Target, an LNS2/PITP domain-containing protein: MRSVLILLAALCCSGCSTLANEFVDAPMDHAKAVVFDIDGTLTPTPLSIWSVREAAAETVQHFANQGFTIFYVTARIPLFQWQIPGWLESNNFPTGNLYLTQNSEDRSDHARFKTRILNQLIEHGWVIERAFGDSSSDFKAYSAANLTQEQVFALLRQGSDQCQPGVWARCLTSWLEYLNAVNP

Starting minibinder: NEEIEKQRALLKVLEDMEGNLDEWIEKPPKLFSFYKDPPDSPEGRKEIRKDIRQWIKLIREYLKKNQ

This is the structural model for those sequences.
């Protein structure tokens, strides 16, 4: 019942359109940033787009409280992009900047799309200190944007035995594992 | 169990979309405008169909595995 009502509301949202990607210059005193993928990273799996990983919002808030600017970068299919802003708000994620695929070119190569977004953030003065993802396309994009292995963390998808291949420091089974490993 | 209910509801809507896709391509709902560039092109329509079918497949696999 609730899922059908959510989907019906989406079909009735006649004014909805793809959100534009906005790039602002990093302020001099607030240039440090963190990048989060959404599906499979903040959600338990890429299919579970109405669910949230335990402690995901708390972890992102922890970064925000330390003065990091939050960037959400996702290749979510356009059919469900409308759901992201409300899902972030309803699950108490901190205010952040949301970057979405804009056209068929972006959707045809997720790693290239994410690489372009990250390079544009860096060109605008942002210093990306950490990046989180669950898929090899995330890790490829993070490497292509010159993030080091130590800056990248992989999230194990719920129900999987191992993180997808890539250059990352650690395969996290949970956000609590990250919080414990970073803030002992 | 709540996730299973969500996926069953989503599956039904996606199956209805797939079954009506040719009709909707002629008069697309505003939701399909997210597949812009250009949204009413043969390329955009292929992409919508592909995404719907892929998600139907994934949800069916999930439900079969989890009841």
């Amino acid at each position: 019942m609730r899922s059908v009502l959510i989907l019906l509301a989406a079909l009735c949202c006649s004014g909805c359109s793809t959100l534009a990607n906005e790039f602002v210059d990093a302020p001099m005193d607030h240039a440090k940033a963190v990048v989060f993928d959404i599906d499979g990273t903040l959600t338990p799996t890429p299919l579970s787009i109405w669910s949230v990983r335990e402690a995901a919002a708390e972890t992102v808030q922890h970064f925000a409280n330390q003065g990091f600017t939050i960037f959400y970068v996702t290749a979510r299919i356009p059919l469900f992009q409308w759901q992201i802003p409300g899902w972030l708000e309803s699950n108490n994620f901190p205010t952040g900047n949301l970057y979405l695929t804009q056209n068929s070119e972006d959707r045809s190569d997720h790693a290239r799309f994410k690489t372009r977004i990250l390079n544009q953030l860096i060109e605008h003065g942002w210093v990306i200190e950490r990046a989180f993802g669950d898929s090899s396309s995330d890790f490829k994009a993070y490497s292509a944007a010159n993030l080091t292995q130590e800056q990248v963390f992989a999230l194990l998808r719920q129900g999987s035995d191992q993180c997808q291949p890539g250059v990352w420091a650690r395969c996290l089974t949970s956000w609590l594992e990250y919080l414990n490993a970073v803030n002992p | 169990n709540e996730e299973i209910e969500k996926q069953r509801a989503l599956l039904k809507v996606l199956e209805d979309m797939e079954g009506n896709l040719d009709e909707w391509i002629e008069k697309p709902p505003k939701l399909f405008s997210f597949y812009k560039d250009p949204p009413d092109s043969p390329e955009g329509r292929k992409e919508i169909r592909k995404d719907i079918r892929q998600w139907i497949k994934l949800i069916r696999e999930y439900l079969k595995k989890n009841q």

All structures and binding changes described here are computed predictions, not laboratory measurements.

## Design 1

Does a binder with Leu31 to His, Ser33 to Val and Lys36 to Leu retain, exceed or fall short of the starting design's binding?

Prediction: It roughly retains it. The binder shifts, and its loop residue 31 trades target Leu11 and Leu79 for Trp82. Residue 33 grazes target Trp82 instead of Cys16, and residue 36 leaves target Thr18. Gains and losses may cancel. The starting sequence remains the working design, the base for new mutations until one improves on it.

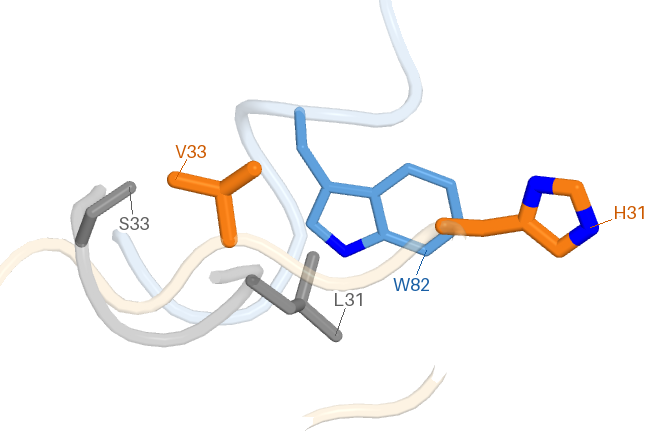
Leu31 to His and Ser33 to Val near target Trp82, with the old binder laid onto the new pose, old side chains gray, new ones orange and target residues blue. Dashes in these pictures mark polar contacts in a single prediction; only those that persist from model to model count as bonds in the text.

## Design 2

What does Phe34 to Ile do to the strength of the complex?

Prediction: It weakens it. Binder Phe34 lies against target Cys16, Ser17, Thr18, Pro78 and Trp82, with a backbone hydrogen bond to Thr18. Ile keeps only Pro78, suggesting that a flat ring suits this site better than a branched chain. Phe34 stays.

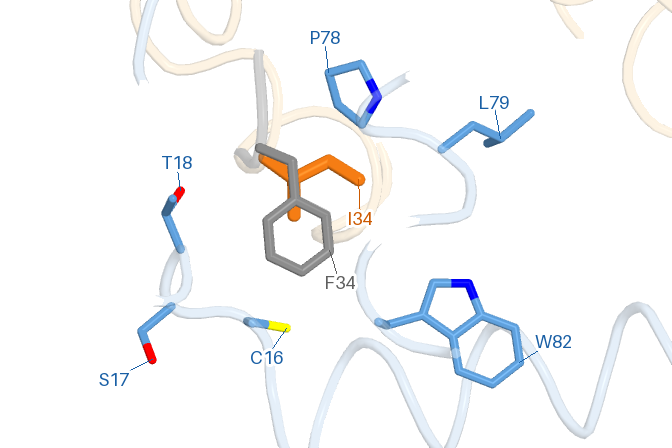
Phe34 to Ile, with target Cys16, Ser17, Thr18, Pro78 and Trp82.

## Design 3

What happens to binding with Glu3 to Ser, Phe34 to Tyr and Lys36 to Tyr?

Prediction: It likely drops sharply, so the mutations are discarded. Beforehand, binder Glu3 hydrogen-bonds to target Ser51, while binder Phe34 and Lys36 meet target Thr18. The variant cannot be placed reliably, and no single mutation can be blamed.

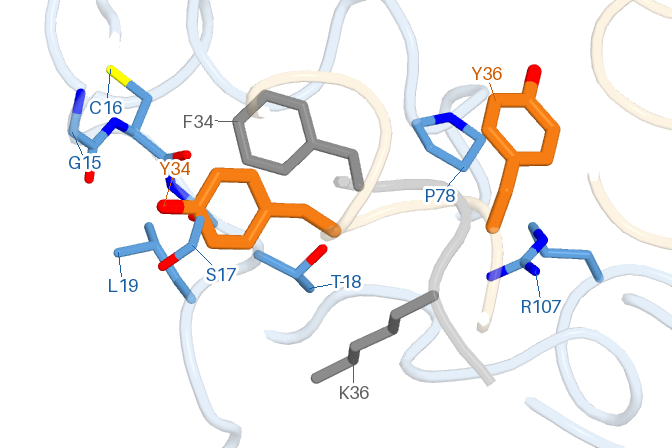
Phe34 to Tyr and Lys36 to Tyr laid onto the earlier pose, near target Cys16, Thr18 and Pro78.

## Design 4

What consequence do Glu3 to Leu, Glu5 to Asp and Asp51 to Gln have for binding?

Prediction: Binding becomes much weaker, and the working design stands. Binder Glu5 has no lasting contact to lose, whereas Asp51 rests on target Ile77. A Leu side chain cannot reproduce Glu3's hydrogen bond to target Ser51, which may contribute, but the new binding arrangement is too uncertain to tell.

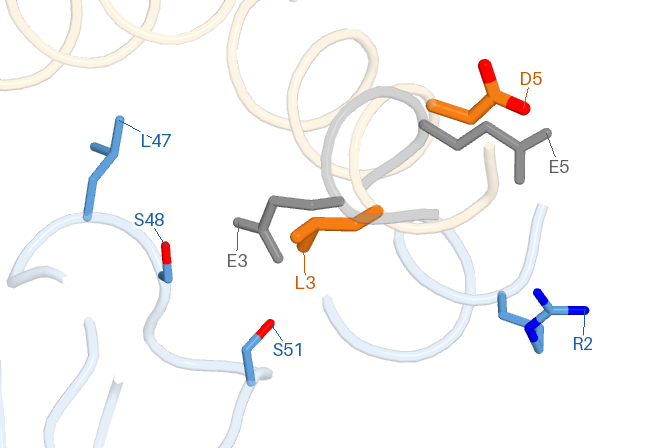
Glu3 to Leu and Glu5 to Asp laid onto the earlier pose, near target Arg2, Ser48 and Ser51.

## Design 5

In what direction, if any, do Phe34 to Glu, Asp51 to Leu and Trp55 to Tyr move binding?

Prediction: Steeply downward, so none is kept. The original residues cover largely nonpolar target surface, including Leu47, Ile77, Pro78, Phe80 and Trp82. Burying a charged Glu there could be costly, though no dependable pose emerges and the mutations' effects cannot be separated.

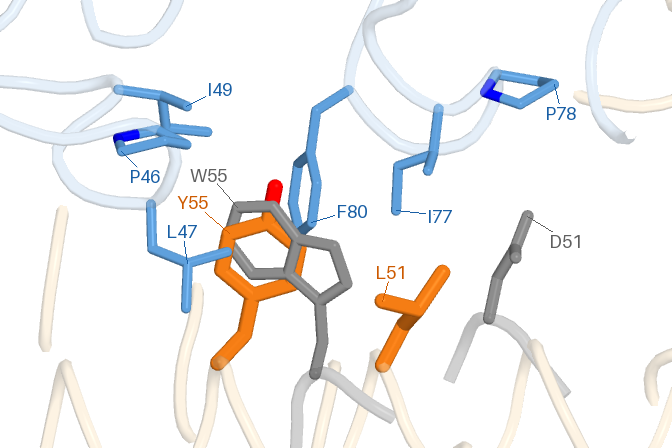
Trp55 to Tyr and Asp51 to Leu, with target Leu47, Ile77 and Phe80.

## Design 6

Do Glu47 to Lys, Ile52 to Lys and Ile59 to Glu leave the target bound more firmly than the working design does?

Prediction: No, far less firmly. In the working design, Glu47 forms a salt bridge with target Arg107, Ile52 brushes target Leu79, and Ile59 contacts target Leu47. The variant has no trustworthy placement and is set aside. Repulsion from Arg107 and new charges at nonpolar positions are both plausible causes.

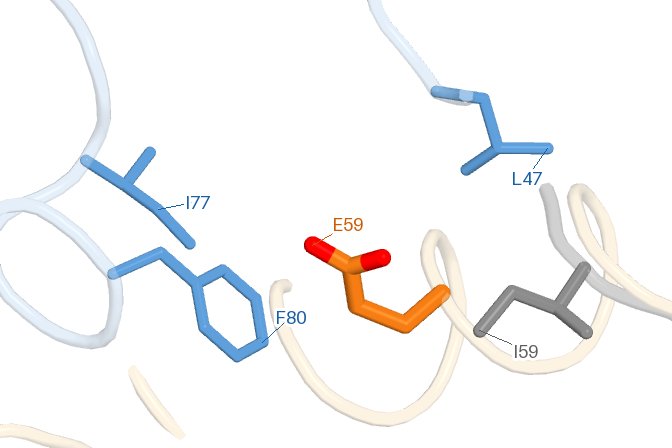
Ile59 to Glu laid onto the earlier pose, near target Leu47, Ile77 and Phe80.

## Design 7

Does the Asp37 to Gly variant match, exceed or fall short of the working design's binding?

Prediction: It falls short, so Asp37 stays. Gly gives up the contact with target Asn103, and the binder shifts. Its Leu31 leaves target Leu79, and its Phe34 stops packing against target Thr18 and Pro78. Glycine's flexibility may loosen the whole loop.

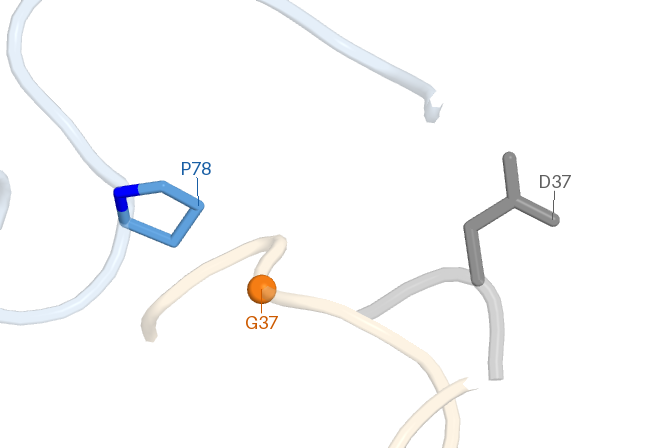
Asp37 to Gly near target Pro78, with the old binder laid onto the new pose.

## Design 8

What does Glu3 to Arg do to the strength of the complex?

Prediction: It weakens it greatly. Glu3, in the binder's first helix, sits against target Ser48 and hydrogen-bonds to Ser51. Arg bonds to target Gln158 instead, and the binder moves. The serines seem to prefer a hydrogen-bond acceptor to a long, positive donor. Glu3 is kept.

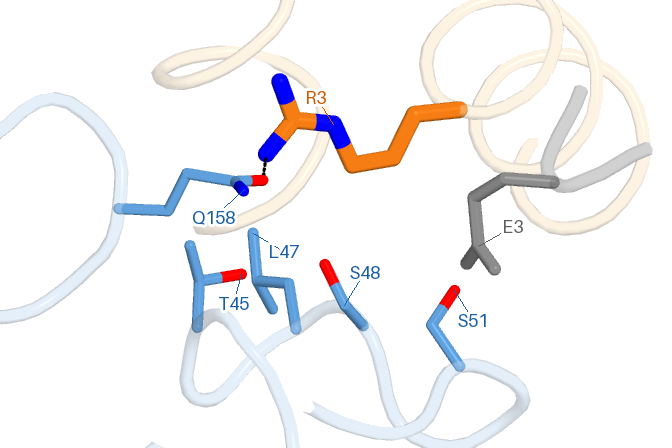
Glu3 to Arg, with target Ser48, Ser51 and Gln158.

## Design 9

What happens to binding in the Glu3 to Thr variant?

Prediction: It likely goes down. Thr only skims target Ser48 and Ser51, probably being too short to make Glu's hydrogen bond. New contacts in the shifted pose, including binder Leu14 on target Phe80, do not compensate, and the mutation is dropped.

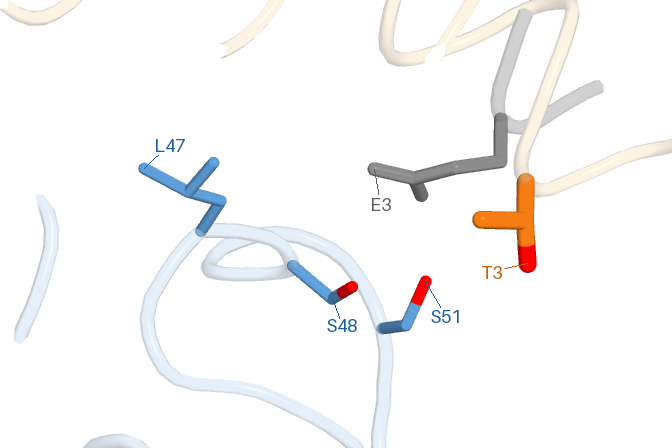
Glu3 to Thr, with target Leu47, Ser48 and Ser51.

## Design 10

What consequence does Glu2 to Thr have for binding?

Prediction: Essentially none. Neither side chain at this first-helix position steadily touches the target. Elsewhere, binder Phe32 gains target Leu79 and binder Phe34 swaps packing on target Thr18 for Gln81, with no evident net benefit. The working design is unchanged.

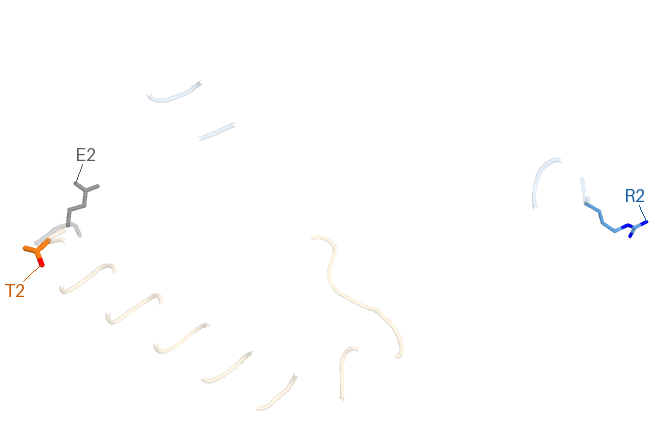
Glu2 to Thr, with target Arg2.

## Design 11

Which way, if any, do Glu2 to Leu, Glu3 to Met and Met17 to Arg move binding?

Prediction: Far downward, and none is adopted. Binder Glu2 has no steady partner, and Met17 only grazes target Leu11. Losing Glu3's bond to target Ser51 would fit designs 8 and 9, but the variant's pose is unresolved and the other mutations may contribute.

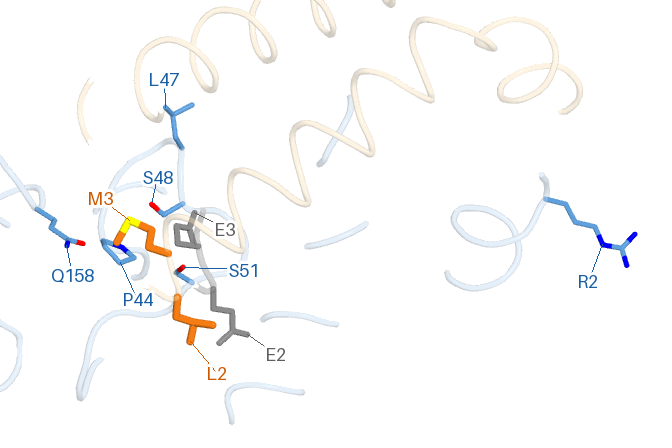
Glu3 to Met and Glu2 to Leu, with target Arg2, Ser48 and Ser51.

## Design 12

Does Leu58 to Tyr leave the target held more firmly?

Prediction: No, less firmly, so Leu58 stays. Both side chains reach target Leu47 from the binder's third helix. The pose shifts, perhaps to accommodate the larger ring, and binder Phe34 gains target Gln81. These contacts do not explain the decline.

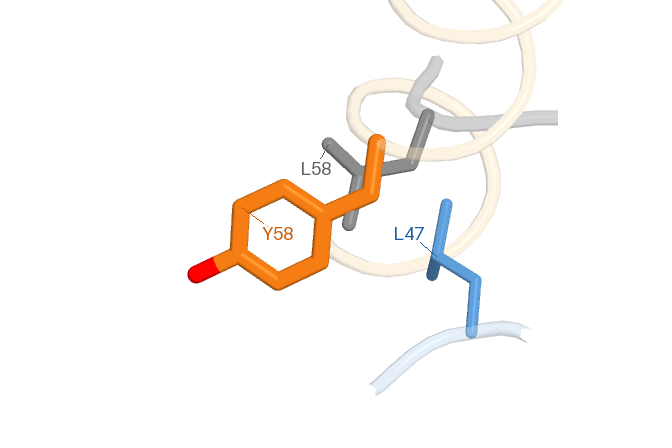
Leu58 to Tyr, with target Leu47.

## Design 13

Does the Trp55 to Phe variant retain, exceed or fall short of the working design's binding?

Prediction: It falls short and is not kept. From the binder's third helix, Trp55 covers target Leu47, Ile49, Ile77 and Phe80. The smaller Phe misses Ile49. With nothing gained elsewhere, that lost nonpolar packing may account for the difference.

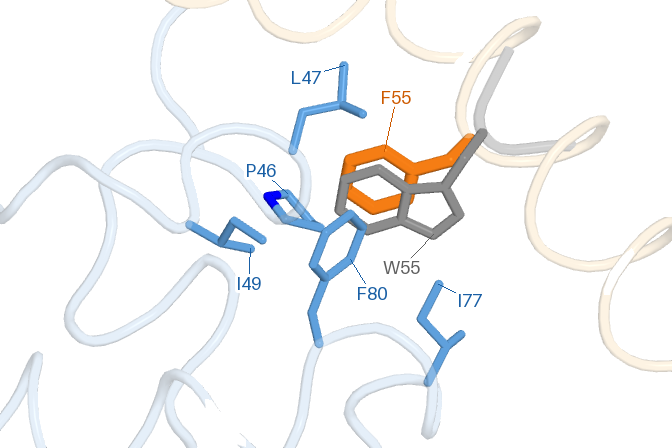
Trp55 to Phe, with target Leu47, Ile49, Ile77 and Phe80.

## Design 14

What does Phe34 to His do to the strength of the complex?

Prediction: It strengthens it greatly. His keeps target Pro78 and Trp82, adds Gln81, and leaves Cys16, Ser17 and Thr18. As the binder shifts, its Gln7 meets target Trp50, its Leu31 target Trp82, and its Phe32 target Leu79.

Unlike Ile, His preserves a flat ring, and being smaller and more polar than Phe it may sit better beside target Gln81. Several of these contacts also appear in designs that bring no improvement, so they are only a partial explanation. His34 joins the working design.

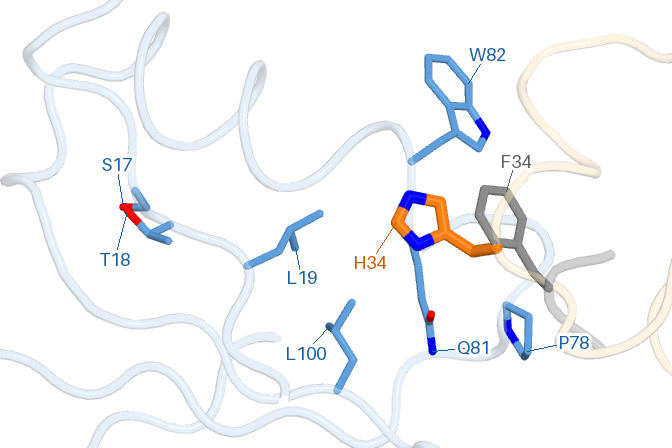
Phe34 to His, with target Thr18, Pro78, Gln81 and Trp82.

## Design 15

What happens to binding with Glu3 to His, Asp51 to Thr and Leu58 to Phe?

Prediction: It likely falls steeply. In the working design, Glu3 now hydrogen-bonds to target Ser48, Asp51 touches target Ile77 and forms a salt bridge with Arg107, and Leu58 just reaches target Leu47. Removing both acids may cost those polar links, but the variant gives no reliable pose to check. It is discarded.

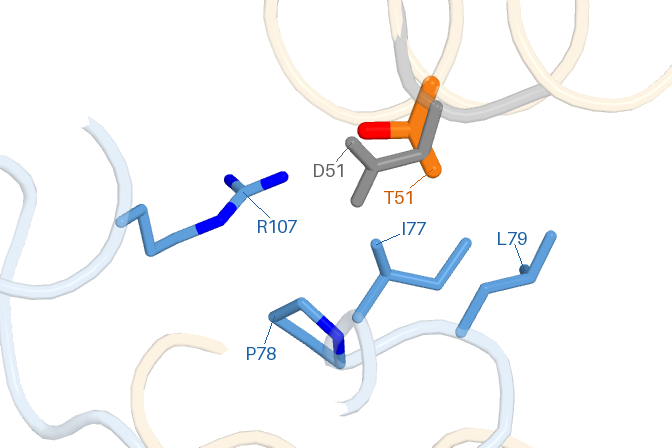
Asp51 to Thr laid onto the earlier pose, near target Ile77 and Arg107.

## Design 16

What consequence do Pro28 to Phe, Leu31 to Ile and Trp55 to Val have for binding?

Prediction: Binding becomes stronger, and all three mutations are carried forward. Binder residue 28 makes no steady contact before or after. Ile31 keeps target Trp82 but loses Leu79, and Val55 retains only target Phe80. Meanwhile, binder Ile52 settles onto target Leu79. Binder Lys6 and Gln7 stop packing against target Trp50, but Lys6 now hydrogen-bonds to that residue's backbone and to target Ser51.

These gains may outweigh the packing lost at position 55, a compensation absent in design 13. No individual mutation can take the credit.

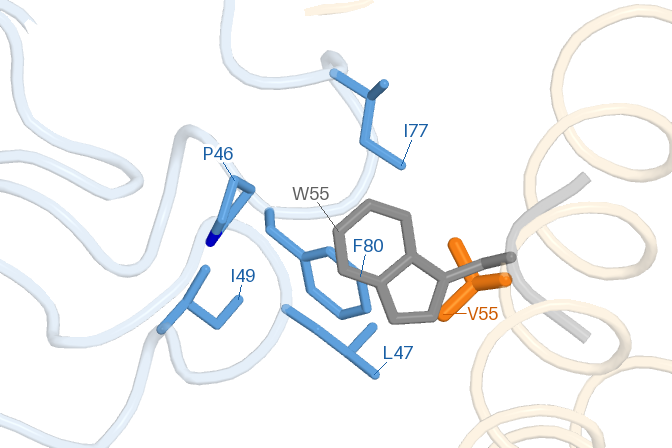
Trp55 to Val, with target Leu47, Ile49, Ile77 and Phe80.

## What this target wants

The best design overall is design 16, predicted to bind far better than the start. It carries Pro28 to Phe, Leu31 to Ile, Phe34 to His and Trp55 to Val.

Final sequence: NEEIEKQRALLKVLEDMEGNLDEWIEKFPKIFSHYKDPPDSPEGRKEIRKDIRQVIKLIREYLKKNQ

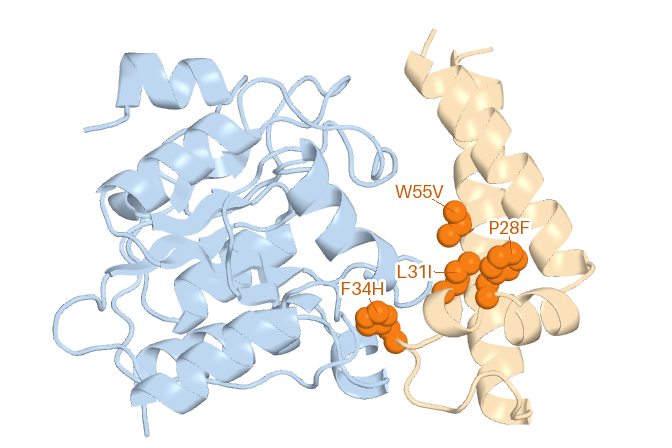
The whole final complex, with the target pale blue, the binder pale orange and side chains that differ from the start as orange spheres.

The predictions favor nonpolar cover for the target's hydrophobic loop residues. Binder Leu10, Leu14 and Val55 meet target Phe80, binder Phe32, Tyr35 and Ile52 meet target Leu79, and binder Ile59 and Tyr62 meet target Leu47. At binder position 34, they favor a compact polar ring against target Pro78, Gln81 and Trp82. His here is the only mutation predicted to help on its own.

Polar links complete the modelled interface. Glu is preferred at binder position 3, where it reaches target Ser48 and Ser51, and binder Lys6 and Gln7 hydrogen-bond to the target backbone nearby. Acids at binder positions 47 and 51 pair with target Arg107 and look worth keeping, although neither is tested alone.

The predictions argue against replacing binder Glu3, and against Ile at 34, Gly at 37 or Tyr at 58. Less certainly, they discourage charges at binder positions 52 and 59. Position 55 depends on context: Phe alone lowers predicted binding, yet the smaller Val belongs to the best design, alongside other mutations and new contacts elsewhere.